The target was a DUF4440 domain-containing protein: MIDYSDFFEEVIQTHVEIEQWFAGVAPEGTLQNLLARFSPAFSMIAPATGTRVNAAGLNALFTRLGGMRPGLKITLSEMTGIDRHARGATVTYREHQIDDSGTRTDRRATVIFEKQASGALLWRHLHETFIAP

The starting binder was a nanobody, numbered here sequentially along its chain: QVQLVESGGGLVQPGGSLRLSCAASGRTDDDLSSNWVRQPPGKGLEWVSGINDNNDRATYADSVEGRFTIIRDNDKKMVYLQMTSLKTEDTAVYYCARTDDDFYIRYYEGQGTQVTVSS

Computed backbone of the complex, before any changes:
Amino acid sequence: MIDYSDFFEEVIQTHVEIEQWFAGVAPEGTLQNLLARFSPAFSMIAPATGTRVNAAGLNALFTRLGGMRPGLKITLSEMTGIDRHARGATVTYREHQIDDSGTRTDRRATVIFEKQASGALLWRHLHETFIAP
Amino acid sequence: QVQLVESGGGLVQPGGSLRLSCAASGRTDDDLSSNWVRQPPGKGLEWVSGINDNNDRATYADSVEGRFTIIRDNDKKMVYLQMTSLKTEDTAVYYCARTDDDFYIRYYEGQGTQVTVSS
């Protein structure tokens, strides 16, 4: 069985920081840590519109919305390894979100990771799709 | 840089009426508020009403349907919440809120406007 536990942990830790950052309860330095997780070549497909978002666009989103989602809770499930190789891996997961505004979303995601020689894991590409209720 | 500014709150008796206003200061093509949310004393935020940006349909929380009307004026870049038949349970700070369309995120940037319904 191929071991994906380091990639799964990266997904978990990234979402801990996202949750804290958007909810306005993050420790000092969280935004810098969060942004450093993403490759300079990062891109993603947004879950509602299919819009491509690059690293600069993600930076702008995190910067604009810090503290703007009080009560945000993120729950991850269905973490699955798809492919692992010397320079990274592809994994999938399911993500539930709810916040105090009553916004509730459910999505599946595919992430492609790059693994650097240092062992650092970078988010290289993310595709999110909303799950219809 | 666009900010949302809420106004029109105040003290009213039960059964009274108020009209809340939400103005966008600054200029963008897609920056009008599409939602009202409120925070009752000591409670979390709750969604009140919204307008779908694609078809201009208004929707309402069950607790306010039939009493509140959301109105958008694109020419004046204003969104209103016309409130009637007010109840003490409607006491809250009211915020206008945007939705980020790519991620379906409601968020608010203003200080809100206080509505107090009491005898």

Every structure and outcome that follows came from a model's prediction, and none from an experiment.

## Trial 1

The thing to know about p.Asp53Pro/p.Thr59Tyr/p.Arg106Pro is that it strengthened the predicted interaction with the target. Binder Thr59 had made no lasting contact, whereas the larger tyrosine lay against target Asp100, Ser101 and Gly102. Binder Arg106 had only grazed the surface; proline rested on target Met68 and formed a backbone hydrogen bond to Arg64. Position 53 had no lasting contact either way.

The pose also shifted. Binder Asp100 lost its salt bridge to target Arg64, while binder Asp102 settled against target Pro47 and Ala48, rearranged its hydrogen bonding to Ala48 and lost its bond to Thr51. The new packing may have outweighed those losses, though we cannot credit any one edit. All three went forward in the parent, the design on which further edits were made.

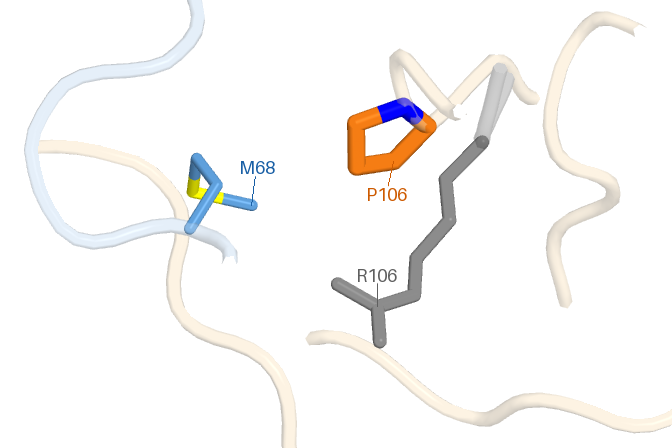
Here is p.Arg106Pro by target Met68, with the old binder laid onto the new pose, the old side chain gray, the new one orange and the target blue. In every panel, a dashed line is a polar contact in that particular model; the description keeps to bonds found in a majority of the models.

## Trial 2

With p.Tyr59Thr/p.Asp102Tyr/p.Tyr104Gly, predicted binding weakened sharply. In the parent, binder Asp102 fitted against target residues Ala46 to Thr49, hydrogen bonding to Ala48 and Thr49, while binder Tyr104 lay on target Thr103, Thr105 and Phe130. The variant had no reliable pose, so we can only infer that removing two rings and enlarging a small hydrogen bond acceptor spoiled the fit.

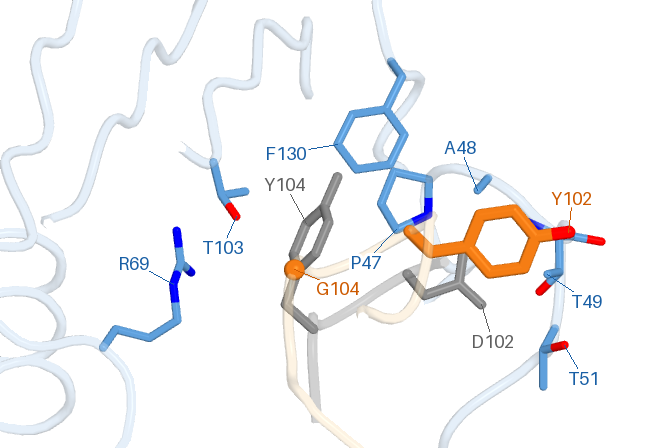
The edits p.Asp102Tyr/p.Tyr104Gly are laid onto the parent's pose near target Ala48, Thr49 and Phe130.

## Trial 3

When p.Tyr104Pro was engineered into this binder, the target was predicted to find it a far looser partner. No convincing complex emerged, and here a single edit was responsible. Proline may have cost this parent its aromatic packing on target Phe130, or bent the binding loop unfavorably. The parent kept its tyrosine.

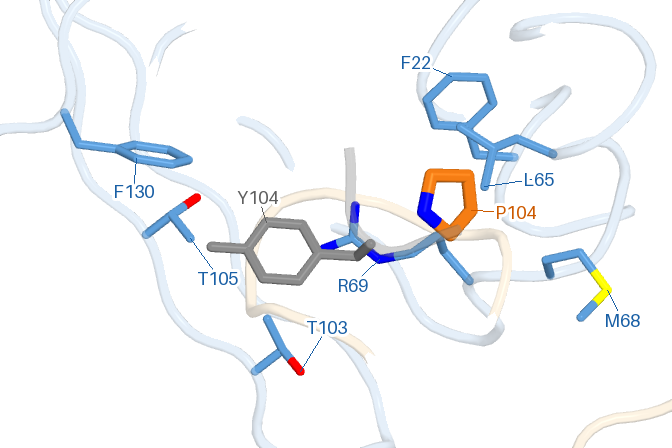
The edit p.Tyr104Pro is laid onto the parent's pose near target Thr103, Thr105 and Phe130.

## Trial 4

With p.Tyr59Thr/p.Asp102Asn/p.Phe103Lys, the modelled binder appeared to hold the target much less tightly. Binder Phe103 had occupied a hydrophobic patch formed by target Met44, Ala46, Pro47, Val53 and Leu61. A charged lysine would suit that patch poorly, but the Tyr59 ring and Asp102 charge left the binder too, and no trustworthy pose remained. The edits were dropped.

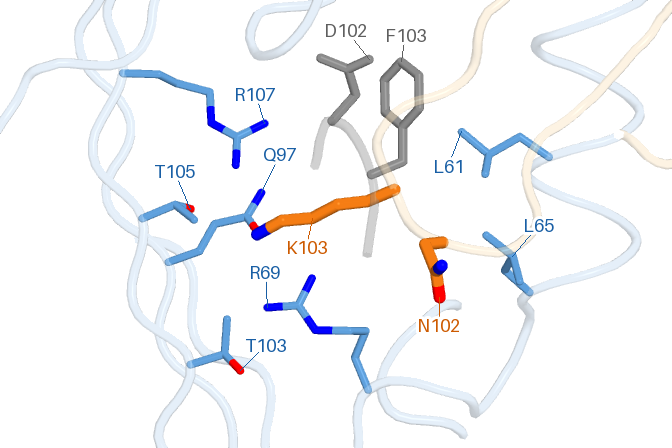
Here is p.Asp102Asn/p.Phe103Lys with target Leu61, Leu65 and Arg69.

## Trial 5

The thing to know about p.Asn52Asp/p.Tyr59Thr/p.Asp102Tyr is that it greatly weakened the computed interaction. Binder Asn52 had hydrogen bonded to the backbone of target Gly102, which binder Tyr59 also touched. Aspartate lacks asparagine's donor group, so this set may have disturbed both that patch and the bonds to target Ala48 and Thr49. The variant's placement was uncertain, and the parent stood.

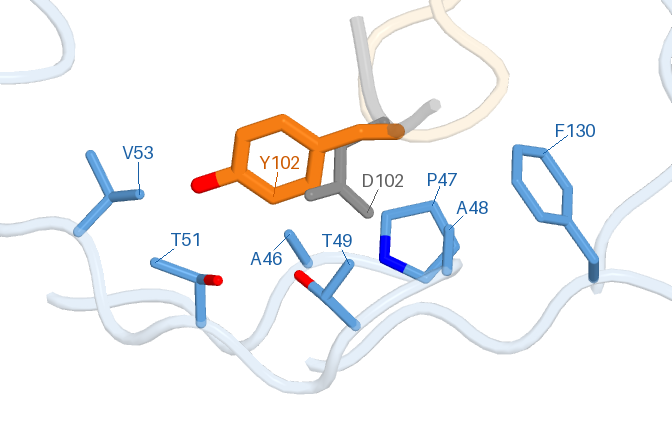
We see p.Asp102Tyr with target Ala46, Pro47, Ala48 and Thr49.

## Trial 6

With p.Asp102His/p.Phe103Leu/p.Pro106Glu, predicted binding fell steeply, and the parent stayed. Binder Pro106 had offered target Met68 a rigid, nonpolar ring, whereas glutamate is flexible and charged. Histidine and leucine also changed the shapes facing target Thr49 and the hydrophobic patch. Without a dependable pose, any of these could explain the loss.

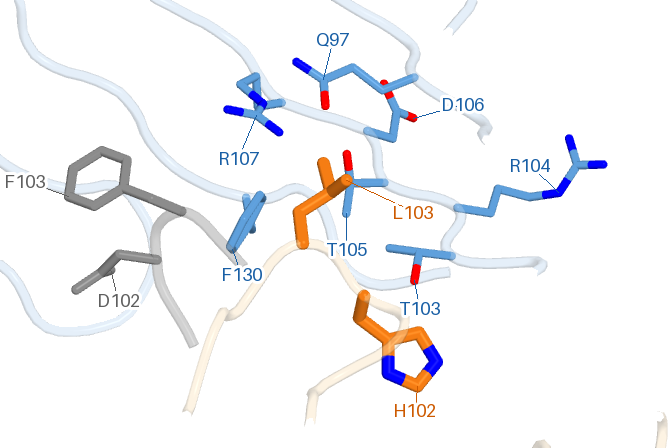
The edits p.Asp102His/p.Phe103Leu are laid onto the parent's pose near target Thr105, Arg107 and Phe130.

## Trial 7

Once p.Asn52Thr/p.Tyr104Trp/p.Ile105Trp was built in, the target was expected to find the binder a much looser partner. Binder Ile105 had nestled against target Leu61 and Leu65, a natural match of aliphatic side chains. Two adjacent tryptophans were perhaps too bulky, and threonine may not have reached target Gly102. No clear pose emerged, and the set was discarded.

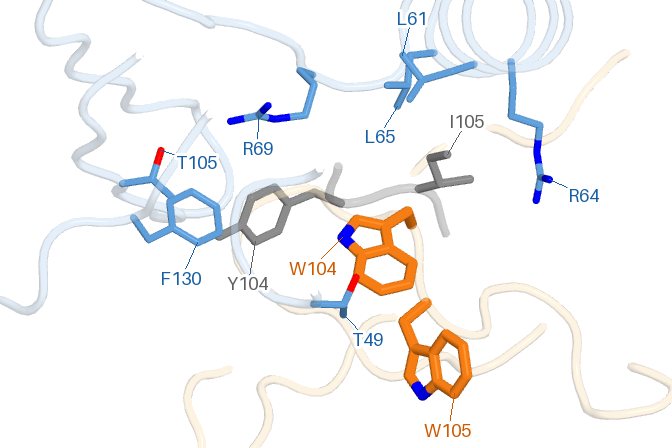
The edits p.Tyr104Trp/p.Ile105Trp are laid onto the parent's pose near target Leu61, Leu65 and Phe130.

## Trial 8

With p.Tyr59Leu/p.Asp102Ile/p.Ile105Val, the binder appeared in the prediction to bind far less tightly. An isoleucine side chain cannot accept hydrogen bonds from target Ala48 and Thr49, and valine has less reach toward the target's leucines. Those remained plausible explanations only, since the variant could not be placed reliably. Nothing was carried forward.

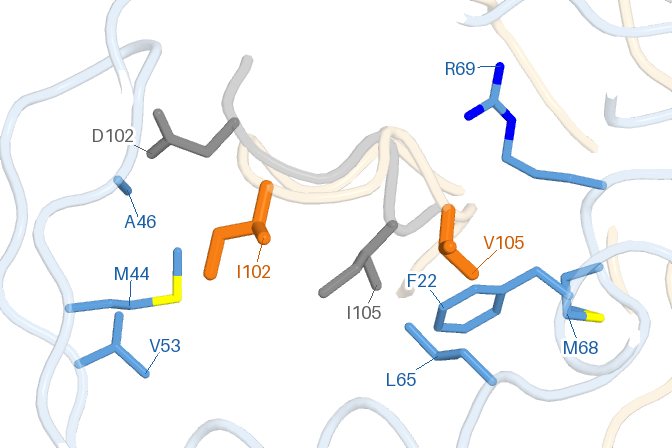
Here is p.Asp102Ile/p.Ile105Val with target Met44, Ala46 and Leu65.

## Trial 9

What matters about p.Phe103Val/p.Ile105Tyr/p.Pro106Asp is that it severely weakened the predicted interaction. All three binder positions had touched nonpolar target side chains, including Met44, Leu65 and Met68. Shrinking the first, enlarging the second and charging the third probably upset that match, although the new contacts were unresolved. The parent was retained.

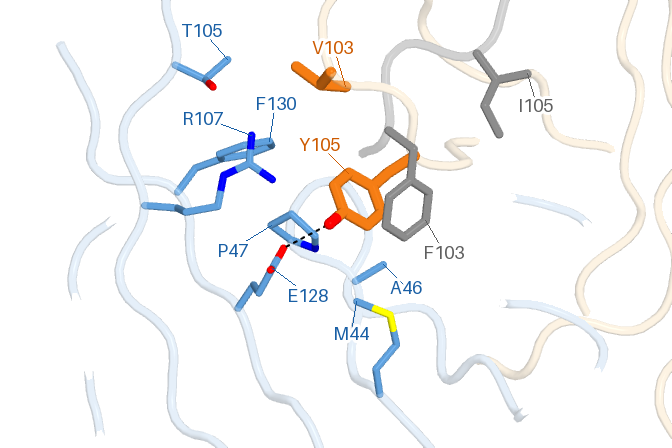
We see p.Phe103Val/p.Ile105Tyr with target Met44, Pro47 and Phe130.

## Trial 10

With p.Asp101Val, predicted binding held about steady. Binder Asp101 had merely brushed target Ala48 and Phe130, and valine rested against Ala48 without an evident benefit. That suggests the negative charge here was dispensable. With nothing clearly gained, the parent kept aspartate.

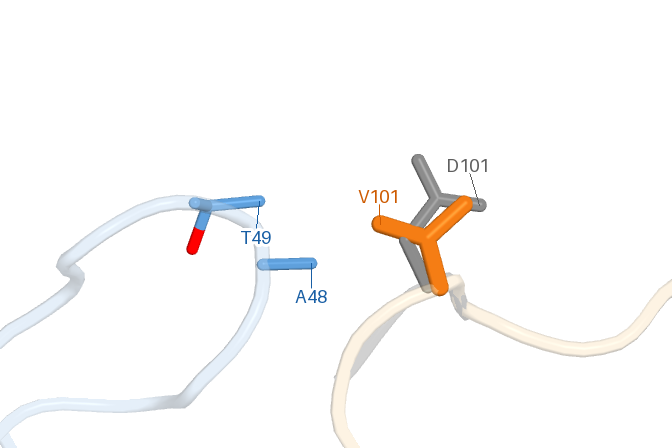
Here is p.Asp101Val beside target Ala48 and Thr49.

## Trial 11

When p.Tyr59Trp/p.Ile105Leu/p.Pro106Leu was introduced, the target was predicted to find the binder a far looser partner. The ring that had faced target Ser101 grew, the side chain that had met target Leu65 changed its branching, and proline's backbone restraint disappeared. No credible pose resulted, suggesting that hydrophobic character alone was not enough. The parent stayed.

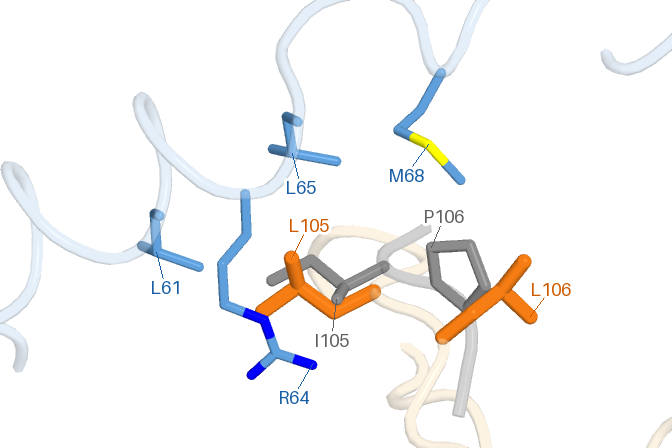
We see p.Ile105Leu/p.Pro106Leu with target Leu61, Arg64, Leu65 and Met68.

## Trial 12

With p.Tyr59Trp/p.Asp102Glu/p.Pro106Tyr, the modelled binder appeared to grip much less tightly. Glutamate kept the charge at binder position 102, but its extra carbon may have misaligned the bonds to target Ala48 and Thr49. The two larger rings could equally have been responsible, and the uncertain pose could not settle it. These edits were left behind.

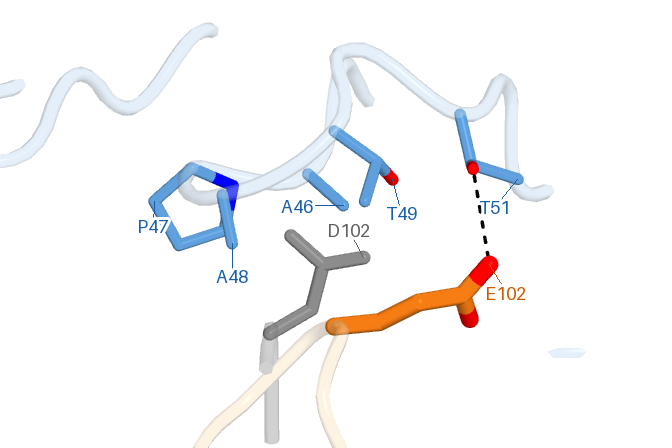
Here is p.Asp102Glu with target Ala48, Thr49 and Thr51.

## Trial 13

The thing to know about p.Asp101Asn/p.Asp102Asn/p.Phe103Leu is that it greatly weakened the modelled interaction. There was no secure pose, and the parent remained. Since binder position 101 had tolerated losing its charge, suspicion falls more on the other two edits: a weaker acceptor for the target's Ala48 and Thr49, and a smaller side chain for its hydrophobic patch.

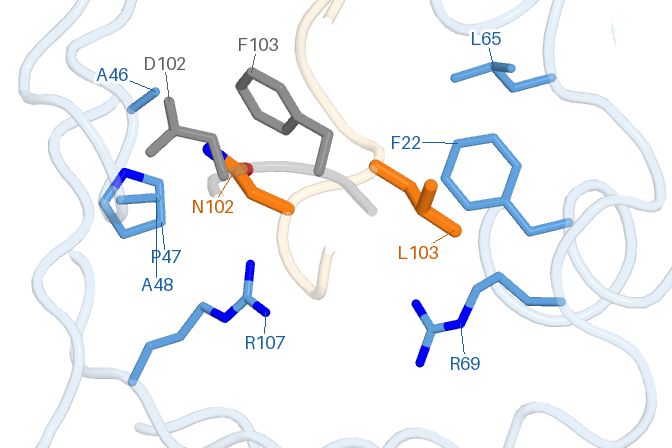
We see p.Asp102Asn/p.Phe103Leu with target Ala46, Pro47 and Ala48.

## Trial 14

With p.Tyr59Asn/p.Tyr104Phe/p.Ile105Tyr, computed binding dropped a long way. Binder position 104 lost only a hydroxyl, but position 59 lost the ring that had lain on target Ser101, and position 105 gained bulk where isoleucine had met the target's leucines. With no reliable complex, we cannot divide the blame. The parent was unchanged.

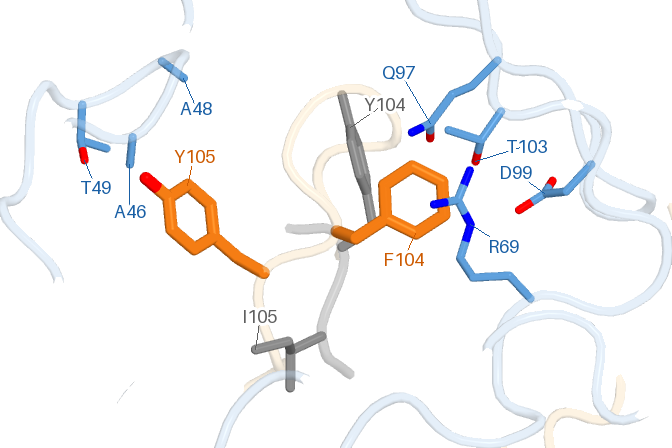
The edits p.Tyr104Phe/p.Ile105Tyr are laid onto the parent's pose near target Ala48, Arg69 and Thr103.

## Trial 15

When p.Leu32Phe/p.Asp101Glu/p.Tyr107Gln was engineered in, the target was predicted to find the binder a tighter partner. Binder Asp101 had only skimmed the target, while the longer glutamate reached its Thr49. Binder position 32 still had no lasting contact, position 107 still just grazed target Arg64, and binder Tyr59 lost its packing on target Asp100. The added reach may have helped, but these small changes do not fully explain the gain. This variant became the parent.

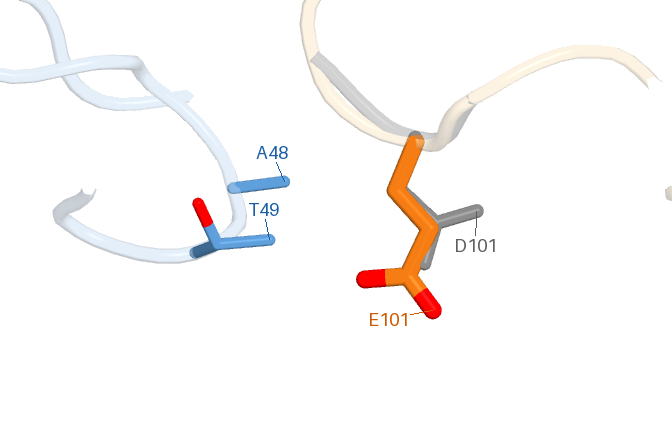
Here is p.Asp101Glu beside target Ala48 and Thr49.

## Trial 16

With p.Asp29Phe/p.Asn55Gly/p.Tyr104Pro, the modelled binder appeared to hold the target more tightly. Binder positions 29 and 55 made no lasting contact before or after. Pro104 gave up tyrosine's contacts with target Thr105 and Phe130, kept Thr103 and gained a backbone hydrogen bond to Arg69. Binder Ile105 now met target Met68, and binder Asp62 no longer sat near the like charge of target Asp100.

Recall that this same proline, alone in an earlier parent, was predicted to be very damaging. Its effect apparently depended on the companion edits or those inherited from trial 15. All three edits entered the parent.

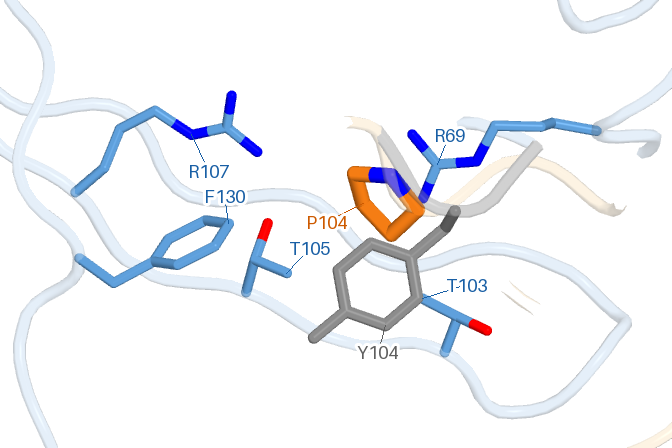
We see p.Tyr104Pro with target Arg69, Thr103 and Phe130.

## Trial 17

The point about p.Ser34Met is that it strengthened the predicted interaction. Neither serine nor methionine touched the target consistently, and binder Ile105 actually lost its contact with target Leu61. The contacts therefore do not explain the result, though methionine might have supported the binding loop from within the nanobody. The edit joined the parent.

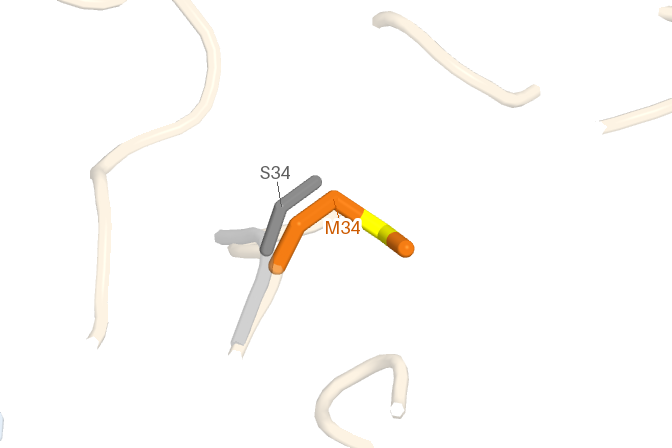
Here is p.Ser34Met, with no target residue near enough to draw.

## Trial 18

With p.Tyr59Thr/p.Asp102Tyr/p.Pro104Gly, predicted binding weakened drastically. The binder lost its ring against target Ser101 and Gly102 and its aspartate at target Ala48 and Thr49, while glycine may have loosened the backbone that bonded to target Arg69. No dependable pose remained, and the parent was kept.

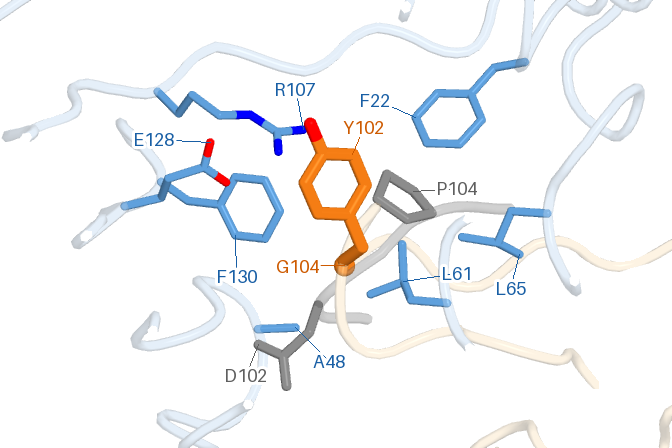
We see p.Asp102Tyr/p.Pro104Gly with target Ala48, Leu65 and Phe130.

## What this target wants

The best design came from trial 17, carried the edits of trials 1, 15, 16 and 17, and was predicted to bind far better than the start: QVQLVESGGGLVQPGGSLRLSCAASGRTFDDFSMNWVRQPPGKGLEWVSGINPNGDRAYYADSVEGRFTIIRDNDKKMVYLQMTSLKTEDTAVYYCARTDEDFPIPQYEGQGTQVTVSS

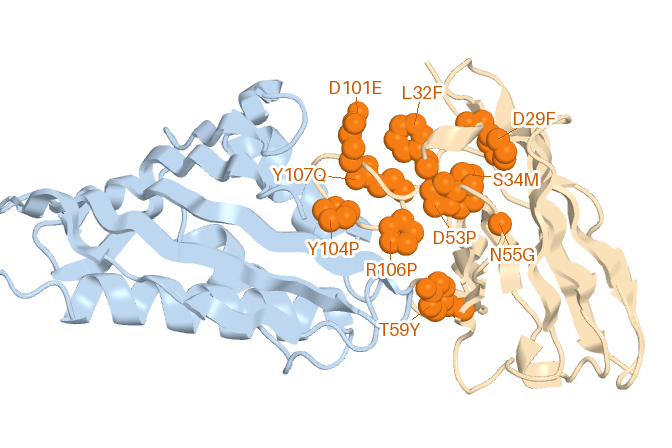
The whole final complex shows the target in pale blue, the binder in pale orange and the side chains changed from the start as orange spheres.

So what should we take away? The predictions favored a binding loop with a short acidic residue followed by closely fitted nonpolar ones. Binder Asp102 hydrogen bonded to target Ala48 and Thr49. Binder Phe103 covered target Met44, Ala46, Val53 and Leu61, and binder Ile105 met target Phe22, Leu65, Met68 and Arg69. On either side of that isoleucine, Pro104 bonded through its backbone to target Arg69 and Pro106 rested on target Met68. Outside the loop, the binder's aromatic Trp47 and Tyr59 covered the region around target Ser101.

The predictions allowed variety at binder position 101 and favored methionine at 34, while proline at 104 suited only the later background. They disfavored every set that replaced binder Tyr59, Asp102, Phe103, Ile105 or Pro106, even conservatively, although none of these was changed alone. On that evidence, keep those shapes, and avoid extra bulk at 102 or 105 and charge at 103 or 106.